# Tuning a minibinder against dynactin subunit 5

The starting design was a three-helix minibinder of 67 residues, lying across the strands and loops of metazoan dynactin subunit 5. All structures and binding effects here were computed, and none was measured.

Target sequence: MELGELLYNKSEYIETASGNKVSRQSVLCGSQNIVLNGKTIVMNDCIIRGDLANVRVGRHCVVKSRSVIRPPFKKFSKGVAFFPLHIGDHVFIEEDCVVNAAQIGSYVHVGKNCVIGRRCVLKDCCKILDNTVLPPETVVPPFTVFSGCPAPY

Starting binder: QSIYDELTEEEARSLLQDLLRAGRSPDNARFMVEMEQEILRRLVENPDADPFEVAERVKAELIRRRQ

Folding the sequences together gives this model.
């Protein structure tokens, strides 16, 4: 049960044609650059910064309350450029995360209060345990579990 | 050169505003921004450092300063 009818008020969510449920309390900046591929839930007080660069989120994802999705940037001599952020299918991002990744695969679980640093890549089927800080440029291999900061497995 | 970039003052303010809008307390939001700033500053200064060790040390140091 993702959100369940008993646990949410439908008047507080916008339902899209492809079946996404987006909380009216969430902030989708630059919504024309944000693609939710269907049946994806964005809970209250989430921030998605599509105004920085394109953000694409697959199907059957859940972005839980207060999580911040920010496309990563790179500094060069004349300024800062932001790069697209891509999230695959069946991704669960728990509460209070800061996601500054370049790519998150499919079937990924990001625990509560995690920081996914700039341009990190989370491969398919990995799990980031609660309260983890992934430093910038980290590549998490598929089928792994990461915890702490840092925590070898 | 290095793959790491410092967090500019403008981007630090941008992140802070997002965290506050998302409902974080001012102290927590500032902690998160300070942590990212310092991690990046150290990695820019020493790109060969183990990024996981840098992140762990920075987090621990900032927690101690707030006790």
């Amino acid at each position: 049960m993702e959100l369940g009818e008993l646990l949410y008020n439908k008047s507080e969510y916008i339902e899209t044609a492809s079946g996404n449920k987006v909380s009216r309390q969430s902030v989708l900046c630059g919504s024309q650059n944000i693609v939710l591929n269907g049946k994806t839930i964005v809970m209250n007080d989430c921030i998605i910064r599509g105004d920085l660069a394109n953000v694409r989120v697959g199907r059957h994802c859940v972005v839980k309350s207060r999580s911040v999705i920010r496309p990563p940037f790179k500094k060069f001599s004349k300024g800062v450029a932001f790069f697209p952020l891509h999230i695959g299918d069946h991704v669960f991002i728990e509460e209070d995360c800061v996601v500054n990744a370049a790519q998150i695969g499919s079937y990924v679980h990001v625990g509560k209060n995690c920081v996914i640093g700039r341009r990190c890549v989370l491969k398919d089927c990995c799990k980031i345990l609660d309260n983890t800080v992934l430093p910038p440029e980290t590549v998490v291999p598929p089928f792994t579990v990461f915890s702490g900061c840092p925590a070898p497995y | 050169q290095s793959i790491y970039d410092e967090l500019t003052e403008e981007e630090a303010r941008s992140l802070l505003q997002d965290l506050l809008r998302a409902g974080r307390s001012p102290d927590n939001a500032r902690f998160m921004v300070e942590m990212e700033q310092e991690i990046l500053r150290r990695l820019v200064e020493n790109p060969d450092a183990d990024p996981f060790e840098v992140a762990e040390r920075v987090k621990a140091e900032l927690i101690r300063r707030r006790q």

The binder's N-terminal loop ran past target Phe73, Lys75 and Arg119. Helix 1 presented Glu11, Ser14 and Asp18 to a basic patch formed by target Arg49 and Arg70. Helices 2 and 3 covered greasier ground, including target Val115, Val133, Pro135, Pro136 and Phe146.

Each variant was compared with the reference, meaning the best design up to that point.

## L40M+A55K

The predicted affinity class for L40M+A55K was severely compromised. Binder Leu40 in helix 2 had rested against target Arg118 and Pro136, while Ala55 in helix 3 grazed target Pro135 and Cys149. The variant could not be placed reliably and was dropped. Lysine may have been too long or too charged for that spot, but the swaps were not separated.

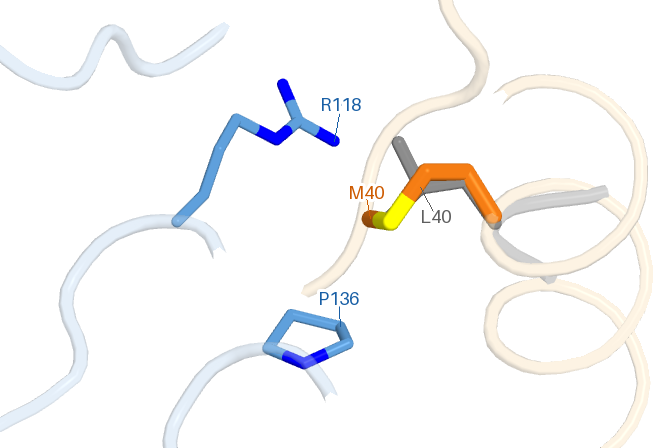
L40M on the earlier pose beside target Arg118 and Pro136, with the old side chain gray, the new one orange and target residues blue. Here and below, any dashes link polar atoms that lie close in one sampled model; some don't hold up in repeat predictions, and the text doesn't count them.

## M32I

There was reason to expect that M32I made binding much stronger. In helix 2, Met32 had leaned on target Val115, whereas Ile32 met target Val98. Binder Arg24 also gained a salt bridge to target Asp96 and hydrogen bonds to the backbone of target Arg66 and Cys97. The shorter, branched side chain plausibly let this end settle closer. M32I became the reference.

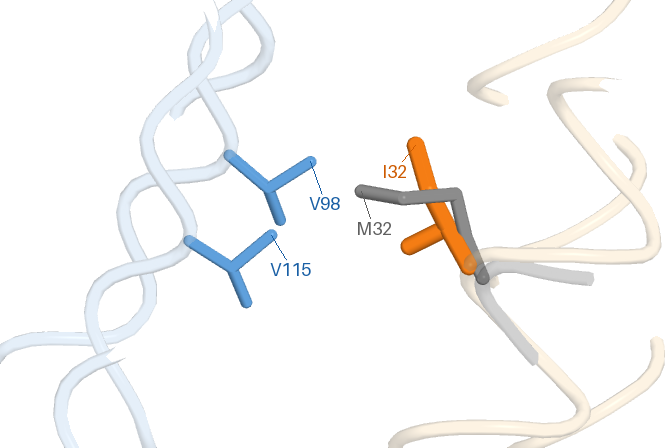
M32I with target Val98 and Val115.

## E11Q

The thing to know about E11Q is that it greatly weakened the predicted interaction. Glu11 in helix 1 had lain against target Phe73, but Gln11 held no lasting contact, and binder Glu36 came off target Val115. Glutamine is nearly the same shape, so I suspect the lost charge near target Arg70. The swap was discarded.

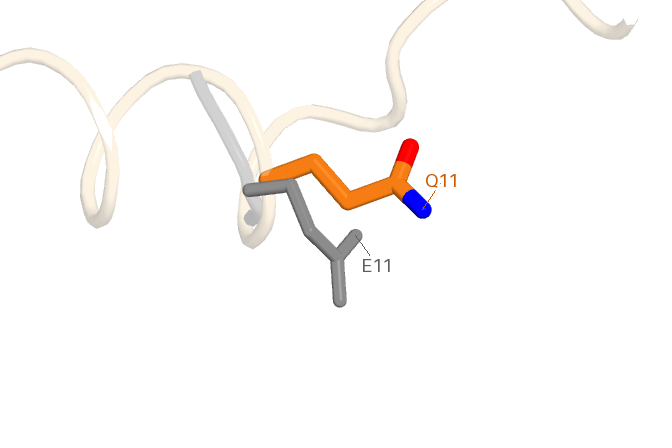
E11Q, with the old binder laid onto the new pose.

## L15Y

The L15Y variant showed reduced binding in the prediction and was not kept. Leu15 in helix 1 had touched target Arg70, and Tyr15 kept that contact while also reaching target Val98. The extra contact does not explain a decline, though a bulky ring with a hydroxyl may have fitted poorly.

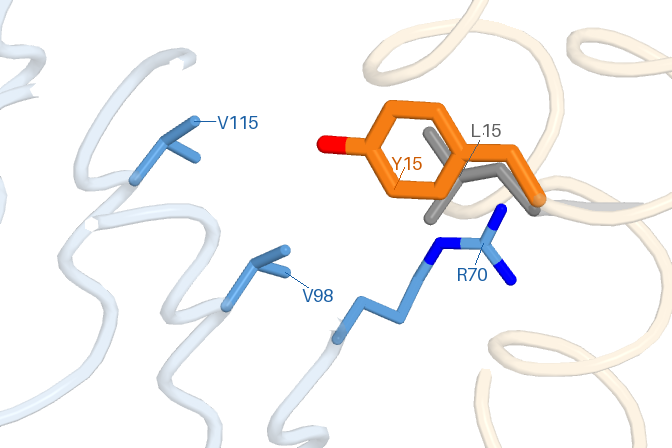
L15Y with target Arg70, Val98 and Val115.

## E6P+L7M

I'd call E6P+L7M a predicted winner. In the N-terminal loop, Glu6 had only skimmed target Phe73 and Arg118, whereas Pro6 made a backbone hydrogen bond to Arg118. Leu7 had sat on target Phe73, while Met7 just brushed Arg118. Binder Lys59 gained target Pro150, although Asp5 lost its salt bridges to target Arg118 and Arg119. Proline may have steadied the loop, but neither swap was tested alone. Both entered the reference.

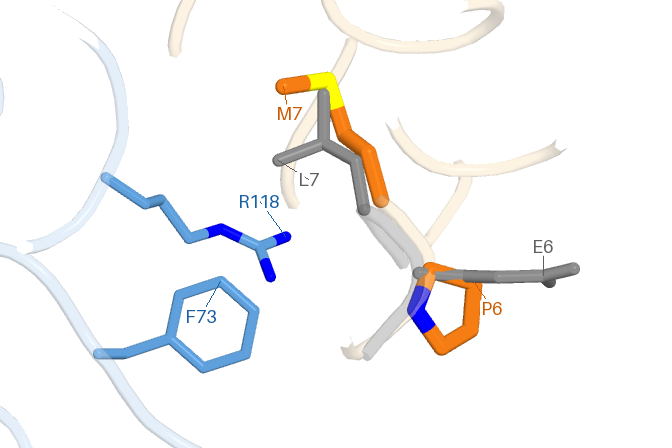
E6P+L7M with target Phe73 and Arg118.

## P6A+I63M

With P6A+I63M, the modelled grip was about the same, so the reference stood. Ala6 preserved the backbone hydrogen bond to target Arg118, suggesting that it did not require proline. In helix 3, Met63 settled on target Pro152, which Ile63 had only grazed, while binder Lys59 left target Pro150.

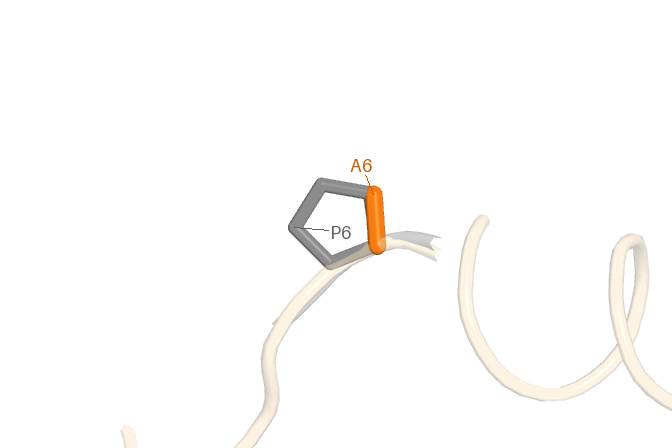
The P6A swap in close-up.

## L40A

The computed affinity class for L40A was improved. Alanine gave up leucine's packing on target Arg118 and Pro136, keeping only a faint touch on Arg118. Binder Asp5 regained its salt bridges to target Arg118 and Arg119, although Pro6 and Glu11 lost their bonds to that same Arg118. Removing bulk perhaps freed the arginine to take a better position. L40A was carried forward.

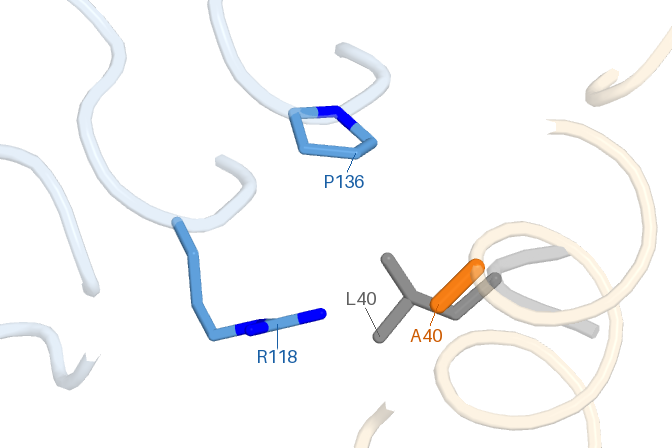
L40A with target Arg118 and Pro136.

## D18N

D18N was expected to make binding far weaker, and it was rejected. Asp18 in helix 1 had formed salt bridges with target Arg49 and Arg70, and with Asn18 no dependable pose emerged. Asparagine matches aspartate in size and can still hydrogen-bond, which points to charge as the missing ingredient.

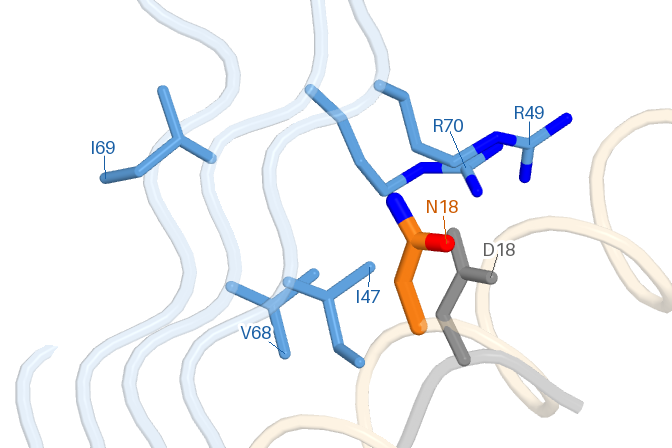
D18N on the earlier pose, near target Ile47, Arg49, Val68 and Arg70.

## M35V

M35V left the predicted interaction essentially alone and was not adopted. Met35 in helix 2 had spanned target Val115 and Val133. Val35 reached only Val133, but binder Ile39 picked up target Pro135, possibly making up the difference.

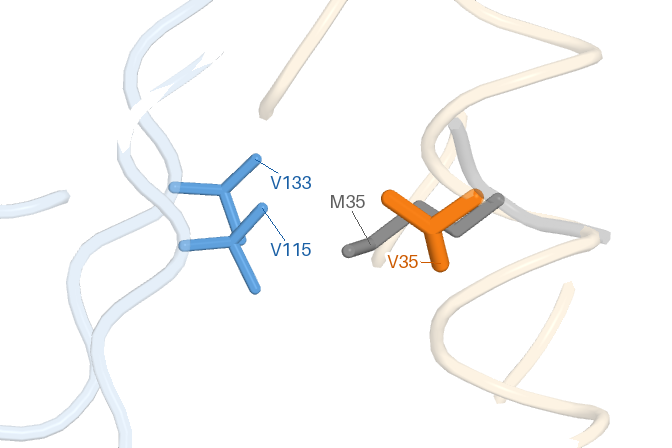
M35V with target Val115 and Val133.

## L19A

The L19A variant showed reduced binding in the model, so Leu19 stayed. This helix 1 leucine had only lightly touched target Val68 and Val98, and alanine lost even that. Binder Arg24 stopped packing against target Arg66, while Pro6 and Asp18 gained contacts. Leu19 may have supported the binder's own structure more than its slim interface role suggested.

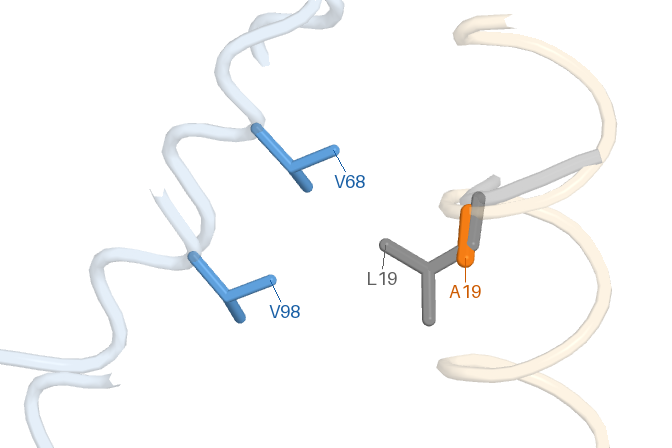
L19A with target Val68 and Val98.

## R24N

I'd call R24N a heavy loser for predicted binding, and it went no further. From the loop after helix 1, Arg24 had paired with target Asp96 and hydrogen-bonded to the backbone of target Arg66, Asp96 and Cys97. The shorter, neutral Asn24 kept none of this. Binder Glu11 also traded target Arg70 for Arg118, and Ile32 left target Val98, so the cost may have come from wider disturbance.

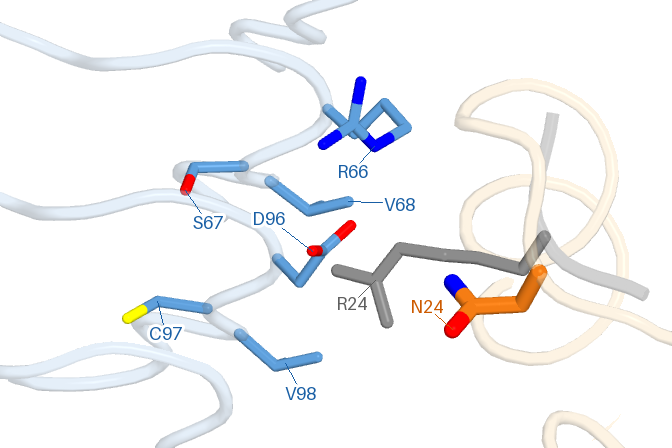
R24N with target Arg66, Asp96, Cys97 and Val98.

## D5E

With D5E, the binder was predicted to hold on about equally well. The longer acid in the N-terminal loop kept the salt bridges to target Arg118 and Arg119, but lost target Lys74 and a hydrogen bond to the backbone of target Lys75. Retaining the charge may have been enough. Asp5 remained in the reference.

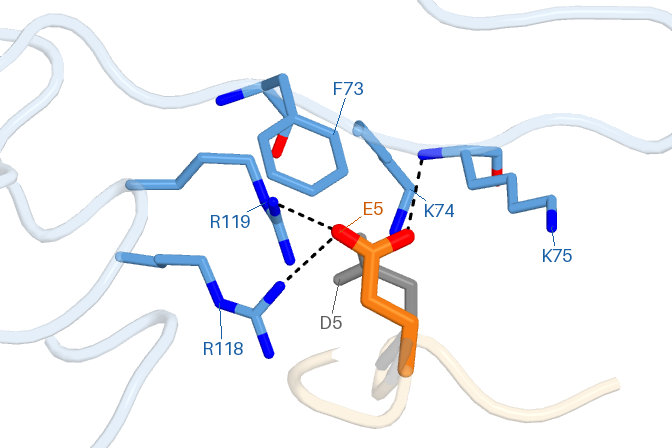
D5E with target Lys74, Lys75, Arg118 and Arg119.

## I3K+G23N

Predicted affinity for I3K+G23N was badly compromised, and the pair was dropped. Binder Ile3 had lain against target Glu137, and Gly23 had skirted target Arg66. Neither new loop residue found a stable partner, and the binder shifted position. Lysine near these basic loops could be unwelcome, or the turn could need glycine's flexibility.

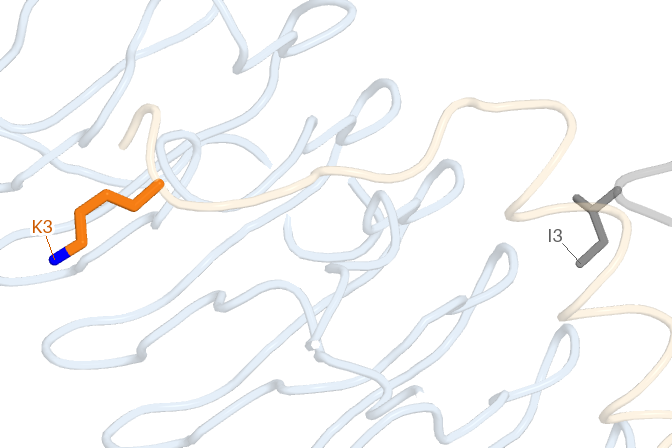
I3K, with the old binder laid onto the new pose.

## S14F+A55Q

There was reason to expect much weaker binding from S14F+A55Q, which was also dropped. Ser14 in helix 1 had hydrogen-bonded to target Arg49 and Arg70, whereas Phe14 scarcely met Arg70, and binder Glu11 lost its salt bridge there. Gln55 exchanged alanine's contact with target Cys149 for packing on target Val133 and Pro135, plus hydrogen bonds to the backbone of target Val133 and Gly148. Disrupting the arginine patch is my guess, though either swap could be responsible.

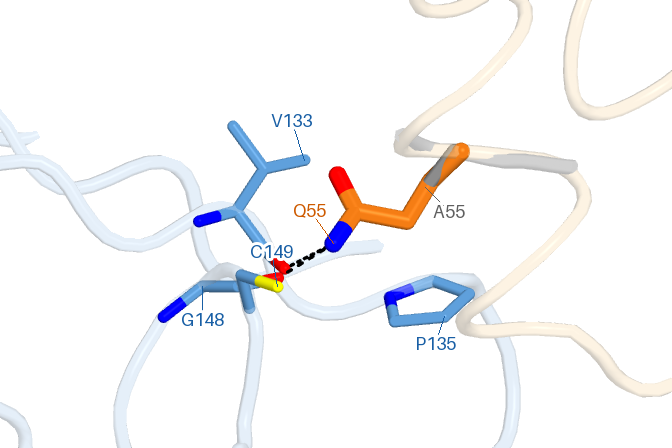
A55Q with target Val133, Pro135, Gly148 and Cys149.

## I3W

I3W made little difference to the predicted interaction and was not kept. Trp3 gave up isoleucine's contact with target Glu137 and made a backbone hydrogen bond to target Lys74. The binder's tip apparently had room for a large ring but little use for it.

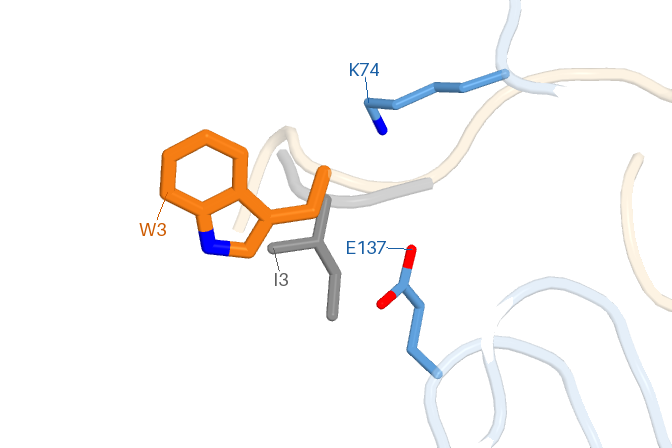
I3W with target Lys74 and Glu137.

## D18K

The D18K variant showed sharply reduced binding in the prediction and was rejected. Lysine put a positive charge where aspartate had bridged target Arg49 and Arg70, and no credible placement was found. Together with D18N, this suggested that the site needed an acid.

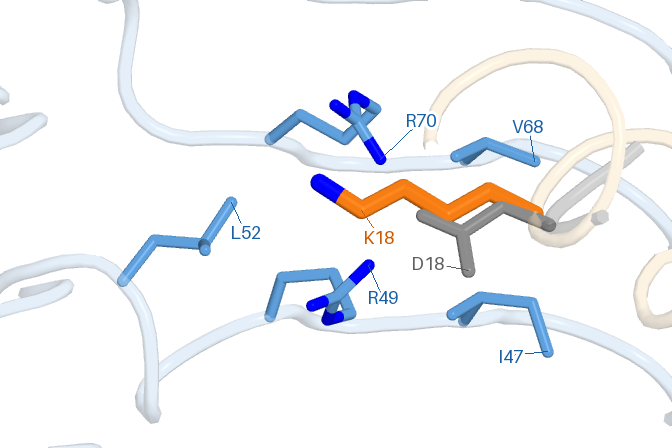
D18K on the earlier pose, near target Arg49, Val68 and Arg70.

## E11Q on the updated reference

I'd call this E11Q a predicted loser by a wide margin. In this background, Glu11 both touched target Phe73 and formed a salt bridge with target Arg70. With glutamine the pose became unreliable, reinforcing the case for charge. Glu11 stayed.

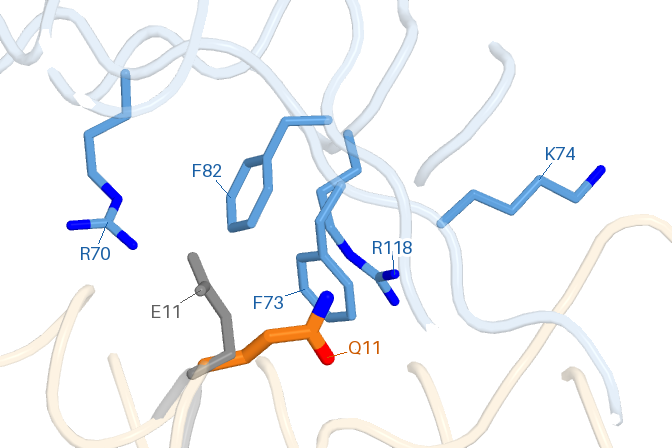
E11Q on the earlier pose, near target Arg70, Phe73 and Arg118.

## D27E+E56R

With D27E+E56R, the computed grip hardly changed, and neither swap was kept. Position 27 in helix 2 had no persistent target contact with either acid. In helix 3, Arg56 merely brushed target Cys149, where Glu56 had packed. Neither acid had a salt bridge to the target to lose, which may explain the tolerance.

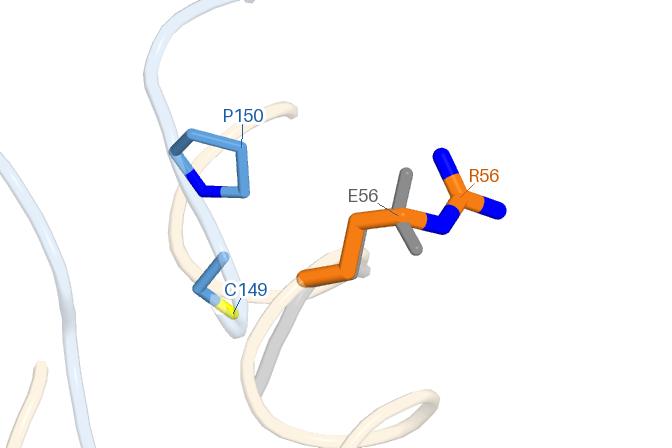
E56R with target Cys149 and Pro150.

## R24M+E36L

The predicted affinity class for R24M+E36L was unaltered, leaving the reference in place. Met24 lost all of arginine's contacts, while Leu36 in helix 2 lay on target Val115 as glutamate had. Binder Leu19 gained target Val98, and Ile32 moved to target Val115. Hydrophobic repacking may have offset the loss, or methionine may simply be gentler here than asparagine. Either way, Arg24 was not indispensable.

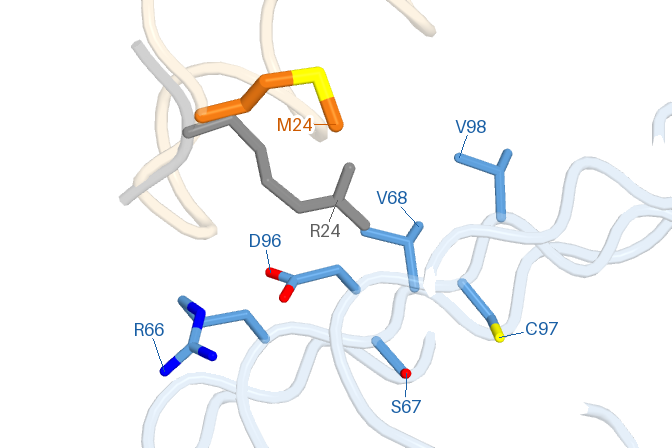
R24M with target Arg66, Asp96, Cys97 and Val98.

## What this target wants from a binder

The best design combined E6P, L7M, M32I and L40A. It had a confidently modelled interface and was predicted to bind far better than the start.

Final binder: QSIYDPMTEEEARSLLQDLLRAGRSPDNARFIVEMEQEIARRLVENPDADPFEVAERVKAELIRRRQ

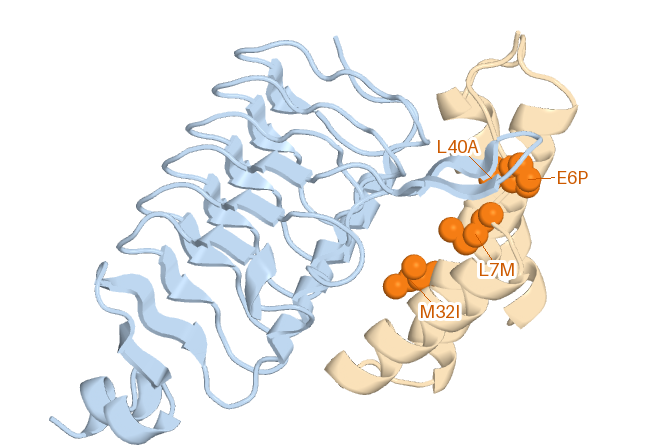
The final complex, with the target pale blue, the binder pale orange and changed side chains as orange spheres.

Above all, the predictions favor acids facing target Arg49 and Arg70: binder Asp18 and Glu11, with the small, polar Ser14 between them. Either acid suited binder position 5, beside target Arg118 and Arg119. Arg24 complemented target Asp96, though methionine was tolerated alongside E36L.

On the hydrophobic side, they favor isoleucine at binder position 32, alanine at 40, leucine at 15 and 19, and methionine or valine at 35. Binder Pro51 and Phe52 covered target Pro135 but were never varied.

The swaps to avoid are those that neutralize position 11 or 18, reverse the charge at 18, or introduce Tyr15, Ala19 or Asn24. Larger residues at 14 and 55, Met40, Lys3 and Asn23 remain suspect, since each appeared only in a losing pair.